User: An aspartate sits on a helix of YigI, a medium/long-chain acyl-CoA thioesterase from Mycobacteriaceae, in a site it shares with several nonpolar residues. What does this target want from a nanobody?
Target: MTAPQSIRELFDQLGLQEVPSPDDTLTMEMPVDERVVNTAGGLQGGLIATMADVAAGQLAARSTAFGNAIATTDLFIRYLRPIKIGPARAVAAILRTGRRSVVVQVDIYRGNDDQLAATATVNFAAIDPPA
Starting nanobody: QVQLQESGGGLVQPGGSLTLSCAASGYTKSISEMGWFRQAPGKENEGVAAIIVVSGSTTYADSVKGRFTISRDNAKDTVYLRMNSLKPEDTAIYYCASRDFYSYPYNQFNYWGQGTQVTVSS

The two are predicted to dock like this:
Amino acid sequence: MTAPQSIRELFDQLGLQEVPSPDDTLTMEMPVDERVVNTAGGLQGGLIATMADVAAGQLAARSTAFGNAIATTDLFIRYLRPIKIGPARAVAAILRTGRRSVVVQVDIYRGNDDQLAATATVNFAAIDPPA
Amino acid sequence: QVQLQESGGGLVQPGGSLTLSCAASGYTKSISEMGWFRQAPGKENEGVAAIIVVSGSTTYADSVKGRFTISRDNAKDTVYLRMNSLKPEDTAIYYCASRDFYSYPYNQFNYWGQGTQVTVSS
């Protein structure tokens, strides 16, 4: 395994991937191993937030089909339980679509018992194409 | 990185059919969506059809709904565009494009093929 040359390579090395999900939702998973846990053995909170942002952003982008690109304006996350056994599973669903904004709910479950481990709301705004 | 190779373009009469192919290679594991765009002479590039890799869900531009079908062969990392009931206004260079699920800003297709010409005329 070589050092990643891009965010794409980093996420691939971490095993972050999309898995099948019911219509109108998007699900992403990440393995939990010693490279990604805090000293208590739980998946690092910033990586959980990263899962939430990526899952939400992908779902939000699909809702705008061929439209302008969108960017995260804010992310609010609540950590409820540690994720010591993976995969961590983030499930995104649209809460609201506005003219230039999308609000997405992301619930993150842990692998050992499928309990809710974190929940996030992620907001996106449309951005204009470069001149 | 990801490389995209289109094939299947050509000349066809109005009302005819044509199937385009796009083979992906490289870091294909990270591809979240593949699609087709087209650019007619003197016009802006426009989205035609897209498919979500993991689910198979599809999206079409209004101008092609009911006439074009996008599909994907997961085993070969290949996407197809079956074009039926072709019209002169479908004449364009057709580009295959892909997007990684962690590309930022979101909804930005970041890999593009070289394009294949489709010409619809009698």
């Amino acid at each position: 395994m070589t050092a990643p040359q891009s965010i794409r390579e980093l996420f691939d090395q971490l095993g972050l991937q999309e898995v099948p999900s019911p219509d109108d939702t998007l699900t992403m998973e990440m393995p939990v191993d010693e490279r990604v846990v805090n000293t208590a053995g739980g998946l690092q909170g910033g990586l959980i937030a990263t899962m939430a942002d990526v899952a939400a952003g992908q779902l939000a982008a699909r809702s705008t089909a061929f439209g302008n690109a969108i960017a995260t304006t804010d992310l609010f996350i609540r950590y409820l339980r540690p994720i010591k056994i993976g995969p961590a599973r983030a499930v995104a669903a649209i809460l609201r679509t506005g003219r230039r904004s999308v609000v997405v709910q992301v619930d993150i479950y842990r692998g050992n018992d499928d309990q809710l481990a974190a929940t996030a709301t992620v907001n996106f705004a449309a951005i204009d194409p470069p001149a | 990185q990801v490389q995209l190779q289109e094939s299947g373009g050509g000349l066809v009469q109005p009302g005819g059919s044509l199937t385009l192919s796009c083979a992906a290679s490289g870091y294909t594991k990270s591809i979240s969506e593949m699609g087709w765009f087209r650019q007619a002479p003197g016009k802006e590039n426009e989205g035609v059809a897209a498919i979500i890799v993991v689910s198979g869900s599809t999206t079409y531009a209004d101008s092609v709904k009911g006439r074009f079908t996008i599909s994907r062969d997961n085993a070969k990392d290949t996407v197809y565009l079956r074009m039926n009931s072709l019209k002169p206004e479908d004449t364009a260079i057709y580009y295959c494009a892909s997007r990684d699920f962690y590309s930022y800003p979101y909804n930005q297709f970041n890999y593009w093929g070289q394009g294949t010409q489709v010409t619809v005329s009698s």

Advisor: We can follow each trial against the working design, the best so far. All structures and binding outcomes here are computed, not measured. Numbering is sequential along each chain, not an antibody scheme, and changes are always in the binder.

User: Tyr27 in CDR1 rests against target Arg8. Does tyrosine 27 to aspartate make a weaker or stronger partner?

Advisor: Apparently neither, in the prediction, so tyrosine stays. Asp27 forms a salt bridge with Arg8 but lies near target Asp12, where repulsion may cancel the gain.

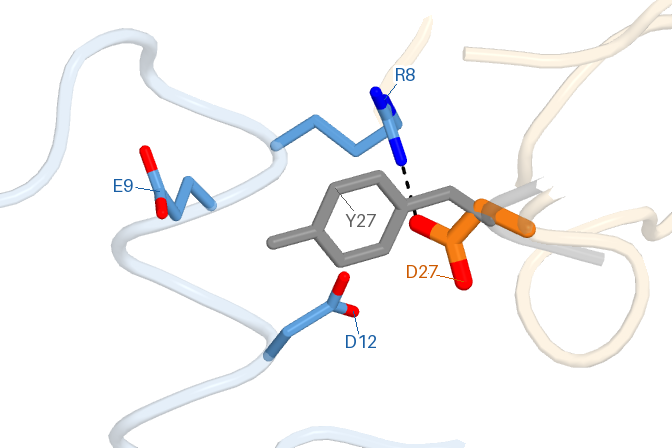
Tyrosine 27 to aspartate near Arg8 and Asp12, with the old side chain gray, the new orange and target residues blue. These views use one predicted model apiece and draw its polar contacts as dashes; some don't hold up in repeat predictions, and the text doesn't count them.

User: In CDR3, Phe101 contacts target Leu16, Gln17, Met28 and Gln58, and Tyr102 meets target Ile7, Arg8 and Phe11. Tyr106 lies against target Val54, Gly57 and Phe124 and hydrogen-bonds to Asp53 and Ile70. Is binding better or worse after phenylalanine 101 to isoleucine, tyrosine 102 to phenylalanine and tyrosine 106 to asparagine?

Advisor: Worse, by prediction, with no reliable placement on the target. Losing the well-connected ring at 106 is a plausible cause, though not isolated.

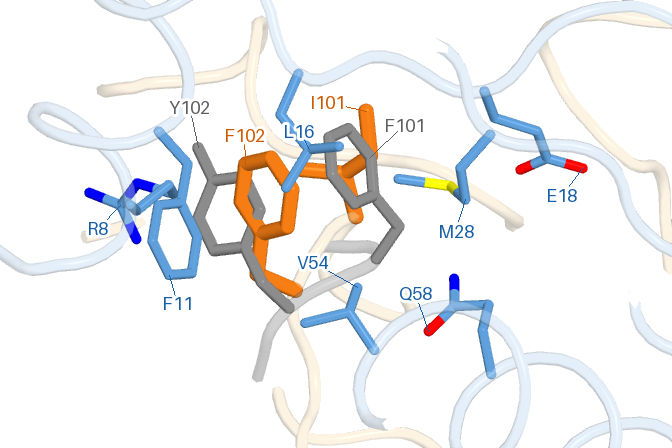
Isoleucine 101 and phenylalanine 102 with target Phe11, Met28 and Gln58.

User: Binder Val54 in CDR2 touches target Glu18, Val19 and Pro20. Does valine 54 to alanine, with tyrosine 106 to aspartate, bind more tightly?

Advisor: No, predicted binding is far weaker and the pose uncertain. Alanine offers less surface, and aspartate would probably bring negative charge near target Asp53.

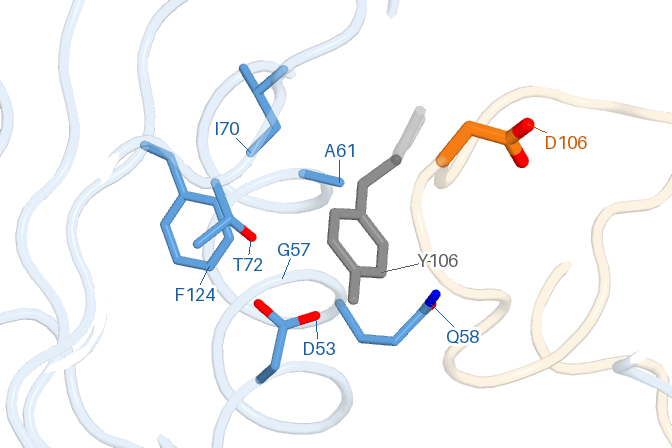
Tyrosine 106 to aspartate, laid onto the earlier pose, with target Asp53, Ile70 and Phe124.

User: At that same CDR2 contact, is valine 54 to isoleucine good or bad?

Advisor: Good, the prediction says, and this becomes the working design. Ile54 touches the same three residues, so its extra carbon may simply fit that target loop more snugly.

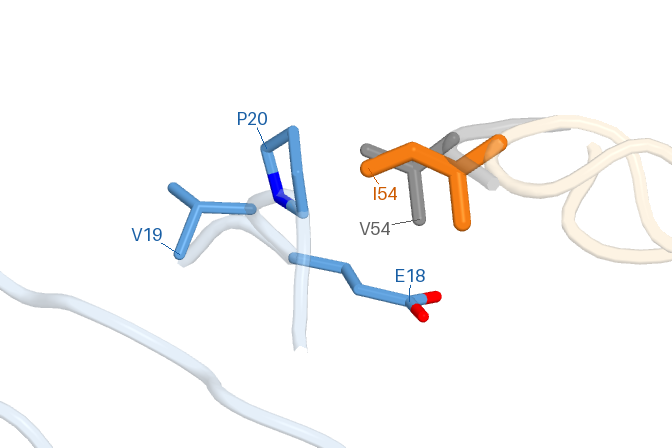
Valine 54 to isoleucine beside target Glu18, Val19 and Pro20.

User: In CDR3, Arg99 grazes target Ala61 and Arg62, Pro105 rests on target Ala69 and Ile127, and Asn107 hydrogen-bonds to target Thr64, Gly67 and Asn68. Weaker or stronger with arginine 99 to leucine, proline 105 to lysine and asparagine 107 to arginine?

Advisor: Much weaker, as modelled, and no dependable pose emerges. Long, charged side chains on both sides of Tyr106 may disturb the loop, but the causes cannot be separated.

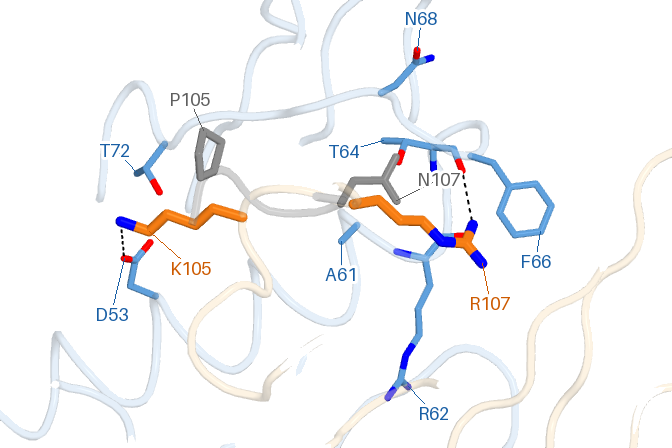
Lysine 105 and arginine 107 with target Ala61, Thr64 and Asn68.

User: Tyr102 still covers target Ile7, Arg8 and Phe11. Better or worse after tyrosine 102 to asparagine?

Advisor: Predicted to be worse, again without a trustworthy pose. A small polar amide probably cannot replace a ring on this largely greasy patch.

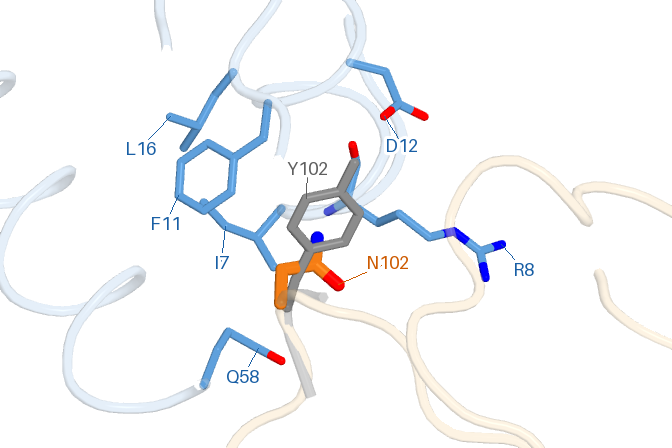
Tyrosine 102 to asparagine near target Ile7, Arg8 and Phe11.

User: Phe101 now makes a backbone hydrogen bond to target Gln58, Tyr102 is as before, and Asn110 has no lasting contact. Do phenylalanine 101 to leucine, tyrosine 102 to phenylalanine and asparagine 110 to aspartate tighten binding?

Advisor: Yes, tighter binding is predicted, and all three carry forward. Leu101 keeps the bond and nestles against target Glu18 and Gln58. Phe102 reaches target Leu16 and Val54, nonpolar neighbours that may suit a ring without a hydroxyl. Asp110 makes no steady contact. The credit belongs to the set.

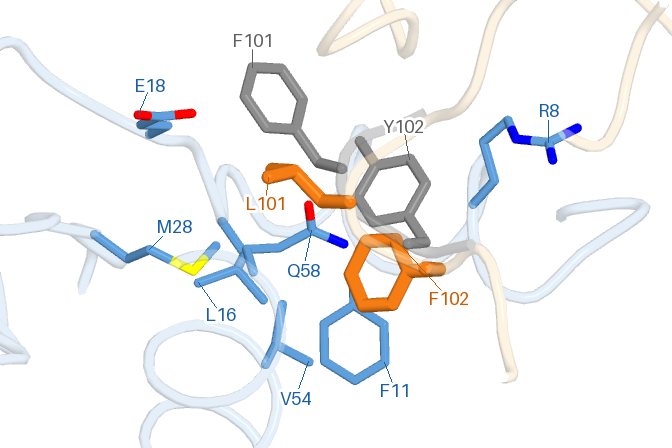
Leucine 101 and phenylalanine 102 among target Phe11, Leu16, Val54 and Gln58.

User: Asn107 touches target Ala61 and bonds to Thr64, Gly67 and Asn68. Good or bad: asparagine 107 to glycine?

Advisor: Good, computationally, so glycine joins the working design. Those hydrogen bonds vanish, but Tyr106 gains packing against target Asp53 and Val54. Glycine's small size and flexibility may let its neighbour settle in.

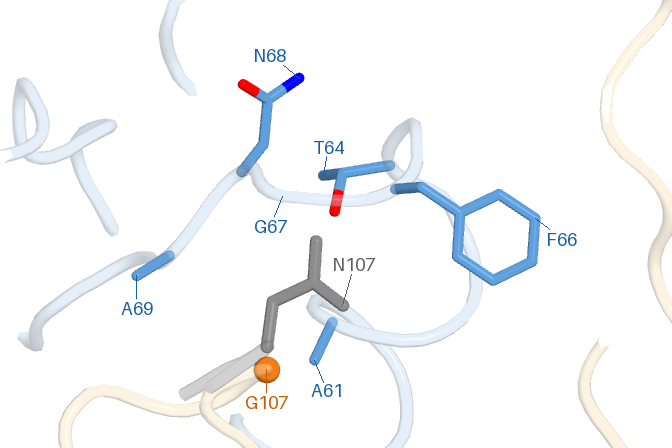
Asparagine 107 to glycine beside target Ala61, Thr64 and Asn68.

User: Tyr111 in CDR3 hydrogen-bonds to target Arg8. Is the tyrosine 111 to alanine variant weaker or stronger?

Advisor: Neither, the prediction suggests, and tyrosine remains. The bond is lost, but binder Asp110 picks up a salt bridge to Arg8, perhaps compensating.

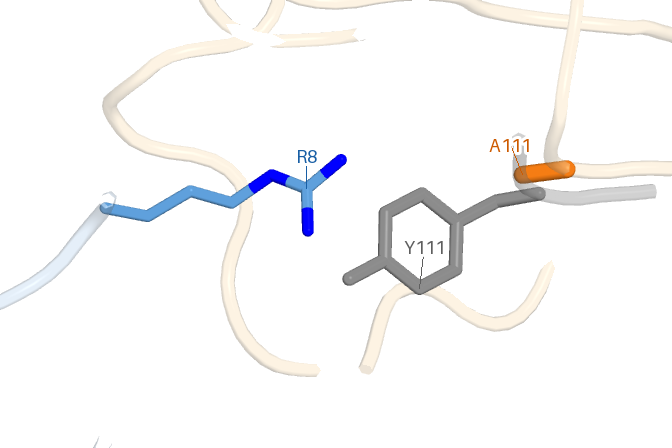
Tyrosine 111 to alanine near target Arg8.

User: Neither Glu33 in CDR1 nor Phe109 in CDR3 holds a steady contact. Better or worse after glutamate 33 to methionine and phenylalanine 109 to tryptophan?

Advisor: Better, as computed, and both are kept. Met33 brushes target Arg62 and Ala65, while Trp109 hydrogen-bonds to Ala65's backbone, which phenylalanine's ring cannot do. Binder Arg99 also bonds there, and Lys29 pairs with target Asp12. Either change could be responsible.

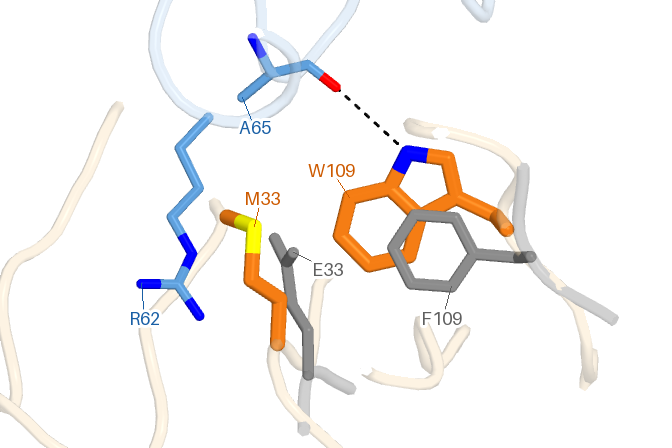
Methionine 33 and tryptophan 109 near target Arg62 and Ala65.

User: Leu101 contacts target Glu18, Met28 and Gln58, and Phe102 contacts target Arg8, Phe11, Leu16 and Val54. Do leucine 101 to phenylalanine and phenylalanine 102 to tyrosine bind more tightly?

Advisor: No, modelled binding is weaker. Phe101 gains target Val54, but Tyr102 loses both it and Leu16. The two bulkier residues may compete for room.

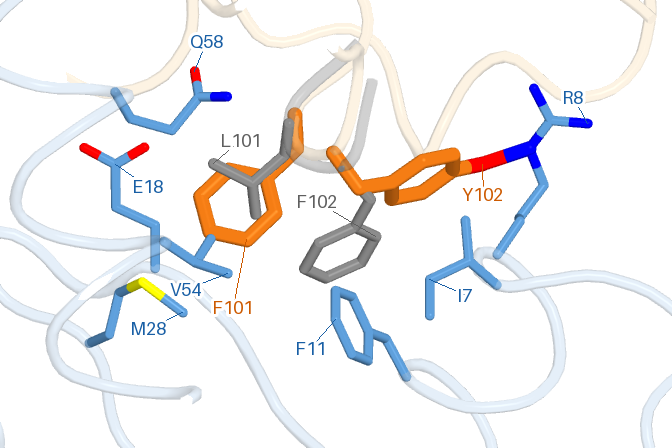
Phenylalanine 101 and tyrosine 102 with target Phe11, Met28 and Val54.

User: Asp100 makes a backbone bond to target Gln58, Phe102 covers its patch, and Tyr106 bonds to target Asp53. Good or bad: aspartate 100 to serine, phenylalanine 102 to glutamine and tyrosine 106 to phenylalanine?

Advisor: Bad, by prediction. Ser100 keeps its bond, but Gln102 loses target Leu16 and Val54. Phe106 retains most packing yet has no hydroxyl for Asp53. Either loss could matter.

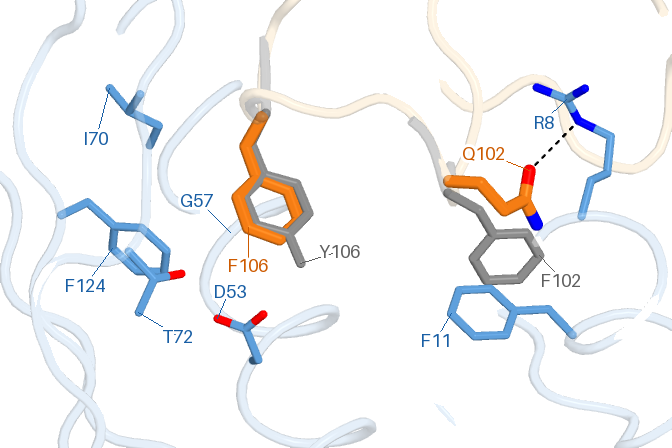
Glutamine 102 and phenylalanine 106 with target Phe11, Asp53 and Phe124.

User: Ile52 in CDR2 leans on target Arg62, and Tyr106 spans target Asp53 to Phe124. Weaker or stronger with isoleucine 52 to tyrosine and tyrosine 106 to leucine?

Advisor: Far weaker, it is predicted. Tyr52 adds a bond to Arg62's backbone, but Leu106 loses target Asp53, Val54 and Gln58. The shorter, nonpolar leucine is the likelier cause.

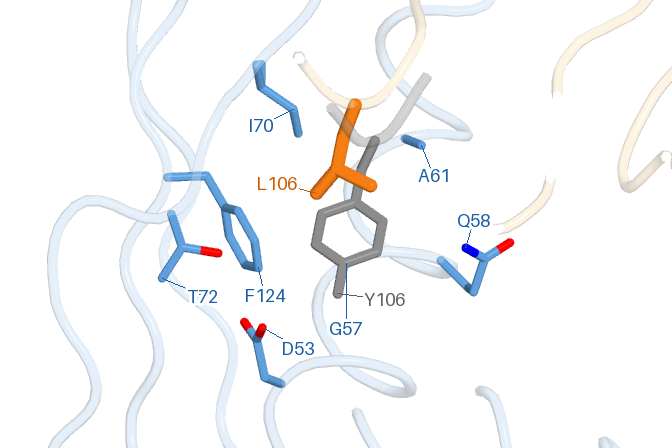
Tyrosine 106 to leucine among target Asp53, Gly57, Ile70 and Phe124.

User: Thr59 in CDR2 only skims target Ala65 and Phe66. Better or worse after threonine 59 to isoleucine?

Advisor: Neither, predicted binding is similar, so threonine stays. Ile59 packs against Ala65 while binder Trp109 loses its bond there, possibly an even trade.

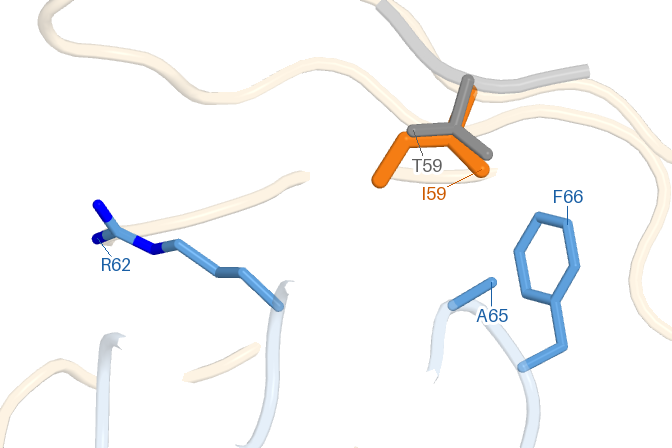
Threonine 59 to isoleucine beside target Ala65 and Phe66.

User: Ser32 in CDR1 grazes target Gln58 and Arg62, Asp100 bonds to Gln58, and Phe102 reaches target Leu16 and Val54. Is binding tighter with serine 32 to glycine, aspartate 100 to threonine and phenylalanine 102 to methionine?

Advisor: No, it is expected to weaken. Gly32 still grazes Arg62 and Thr100 keeps the backbone bond, but Met102 loses Leu16 and Val54. A flexible chain may fill this patch less well than a ring, though it is not tested alone.

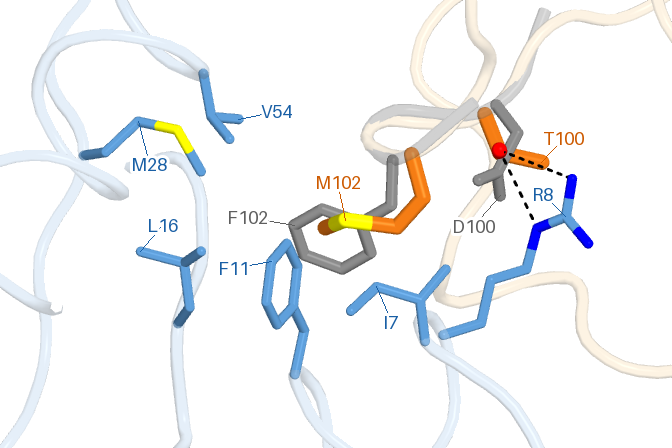
Threonine 100 and methionine 102 with target Phe11, Leu16 and Val54.

User: Ala50 in CDR2 touches target Phe66, Tyr106 holds target Asp53, and Gly107 skims target Ala61 and Ala69. Good or bad: alanine 50 to glycine, tyrosine 106 to tryptophan and glycine 107 to leucine?

Advisor: Very bad, in the prediction. Gly50 hardly reaches Phe66. Leu107 meets Ala61, but Trp106 only brushes target Ala69 and Ile70, and binder Tyr104 loses target Ala71 and Thr72. The added bulk probably keeps the loop from seating.

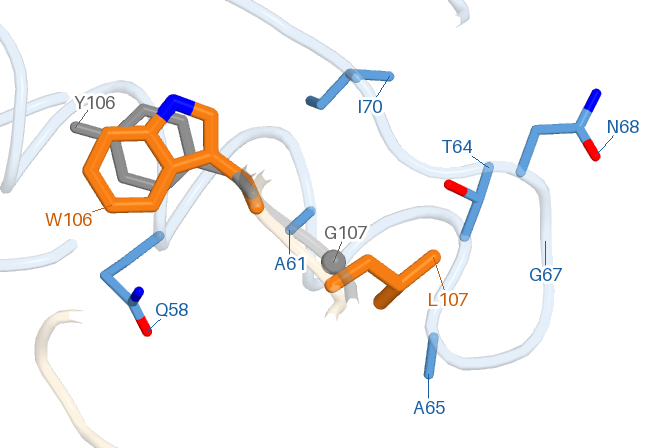
Tryptophan 106 and leucine 107 near target Gln58, Ala61 and Ile70.

User: Ile54 lies along target Glu18 to Pro20, and Phe102 on its nonpolar patch. Weaker or stronger with isoleucine 54 to valine and phenylalanine 102 to tyrosine?

Advisor: Weaker, as computed. The valine keeps the same partners, though it fared worse than isoleucine earlier. Tyr102 bonds to target Leu16's backbone but loses target Val54. Both may contribute.

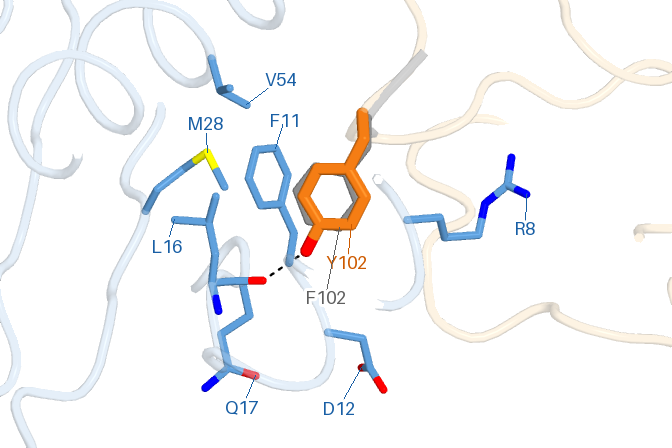
Phenylalanine 102 to tyrosine with target Phe11, Leu16 and Val54.

User: Pro105 rests on target Ala69 and Ile127. Better or worse after proline 105 to lysine alone?

Advisor: Predicted to be much worse. Lys105 keeps only Ile127, and binder Tyr104 loses target Ala71 and Thr72. Proline's rigid ring probably shapes this loop, which may also explain the earlier lysine result.

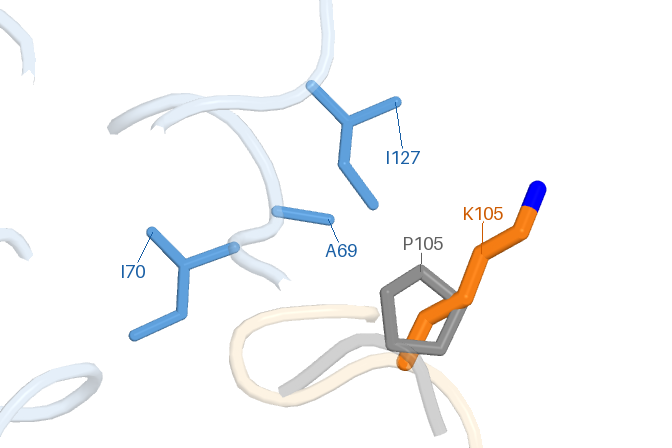
Proline 105 to lysine near target Ala69, Ile70 and Ile127.

User: Which design is best overall?

Advisor: The working design with Met33, Ile54, Leu101, Phe102, Gly107, Trp109 and Asp110. It is predicted to bind far better than the start, with a confidently modelled interface.
Final nanobody: QVQLQESGGGLVQPGGSLTLSCAASGYTKSISMMGWFRQAPGKENEGVAAIIVISGSTTYADSVKGRFTISRDNAKDTVYLRMNSLKPEDTAIYYCASRDLFSYPYGQWDYWGQGTQVTVSS

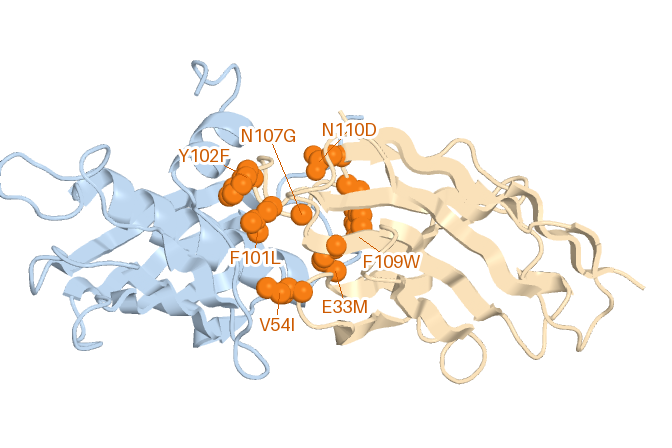
The final complex, target pale blue and binder pale orange, with side chains that differ from the start as orange spheres.

User: So what does this target want?

Advisor: The predictions favor an interface carried by CDR3. Tyrosine at 106 supplies a ring against target Gly57, Ile70 and Phe124 and a hydroxyl for Asp53; every variant replacing it fares worse, though always alongside other changes. It is best flanked by rigid proline at 105 and tiny glycine at 107. Leucine at 101 and phenylalanine at 102 together cover the nonpolar surface of target Phe11, Leu16, Met28 and Val54. Isoleucine at binder position 54 suits the target's Glu18 to Pro20 loop, and tryptophan 109, introduced with methionine 33, bonds to target Ala65. Positions 27, 59 and 111 tolerate the changes tried without gain.

The predictions argue against small polar residues at 102, lysine at 105, and probably charge or extra bulk at 106 and 107.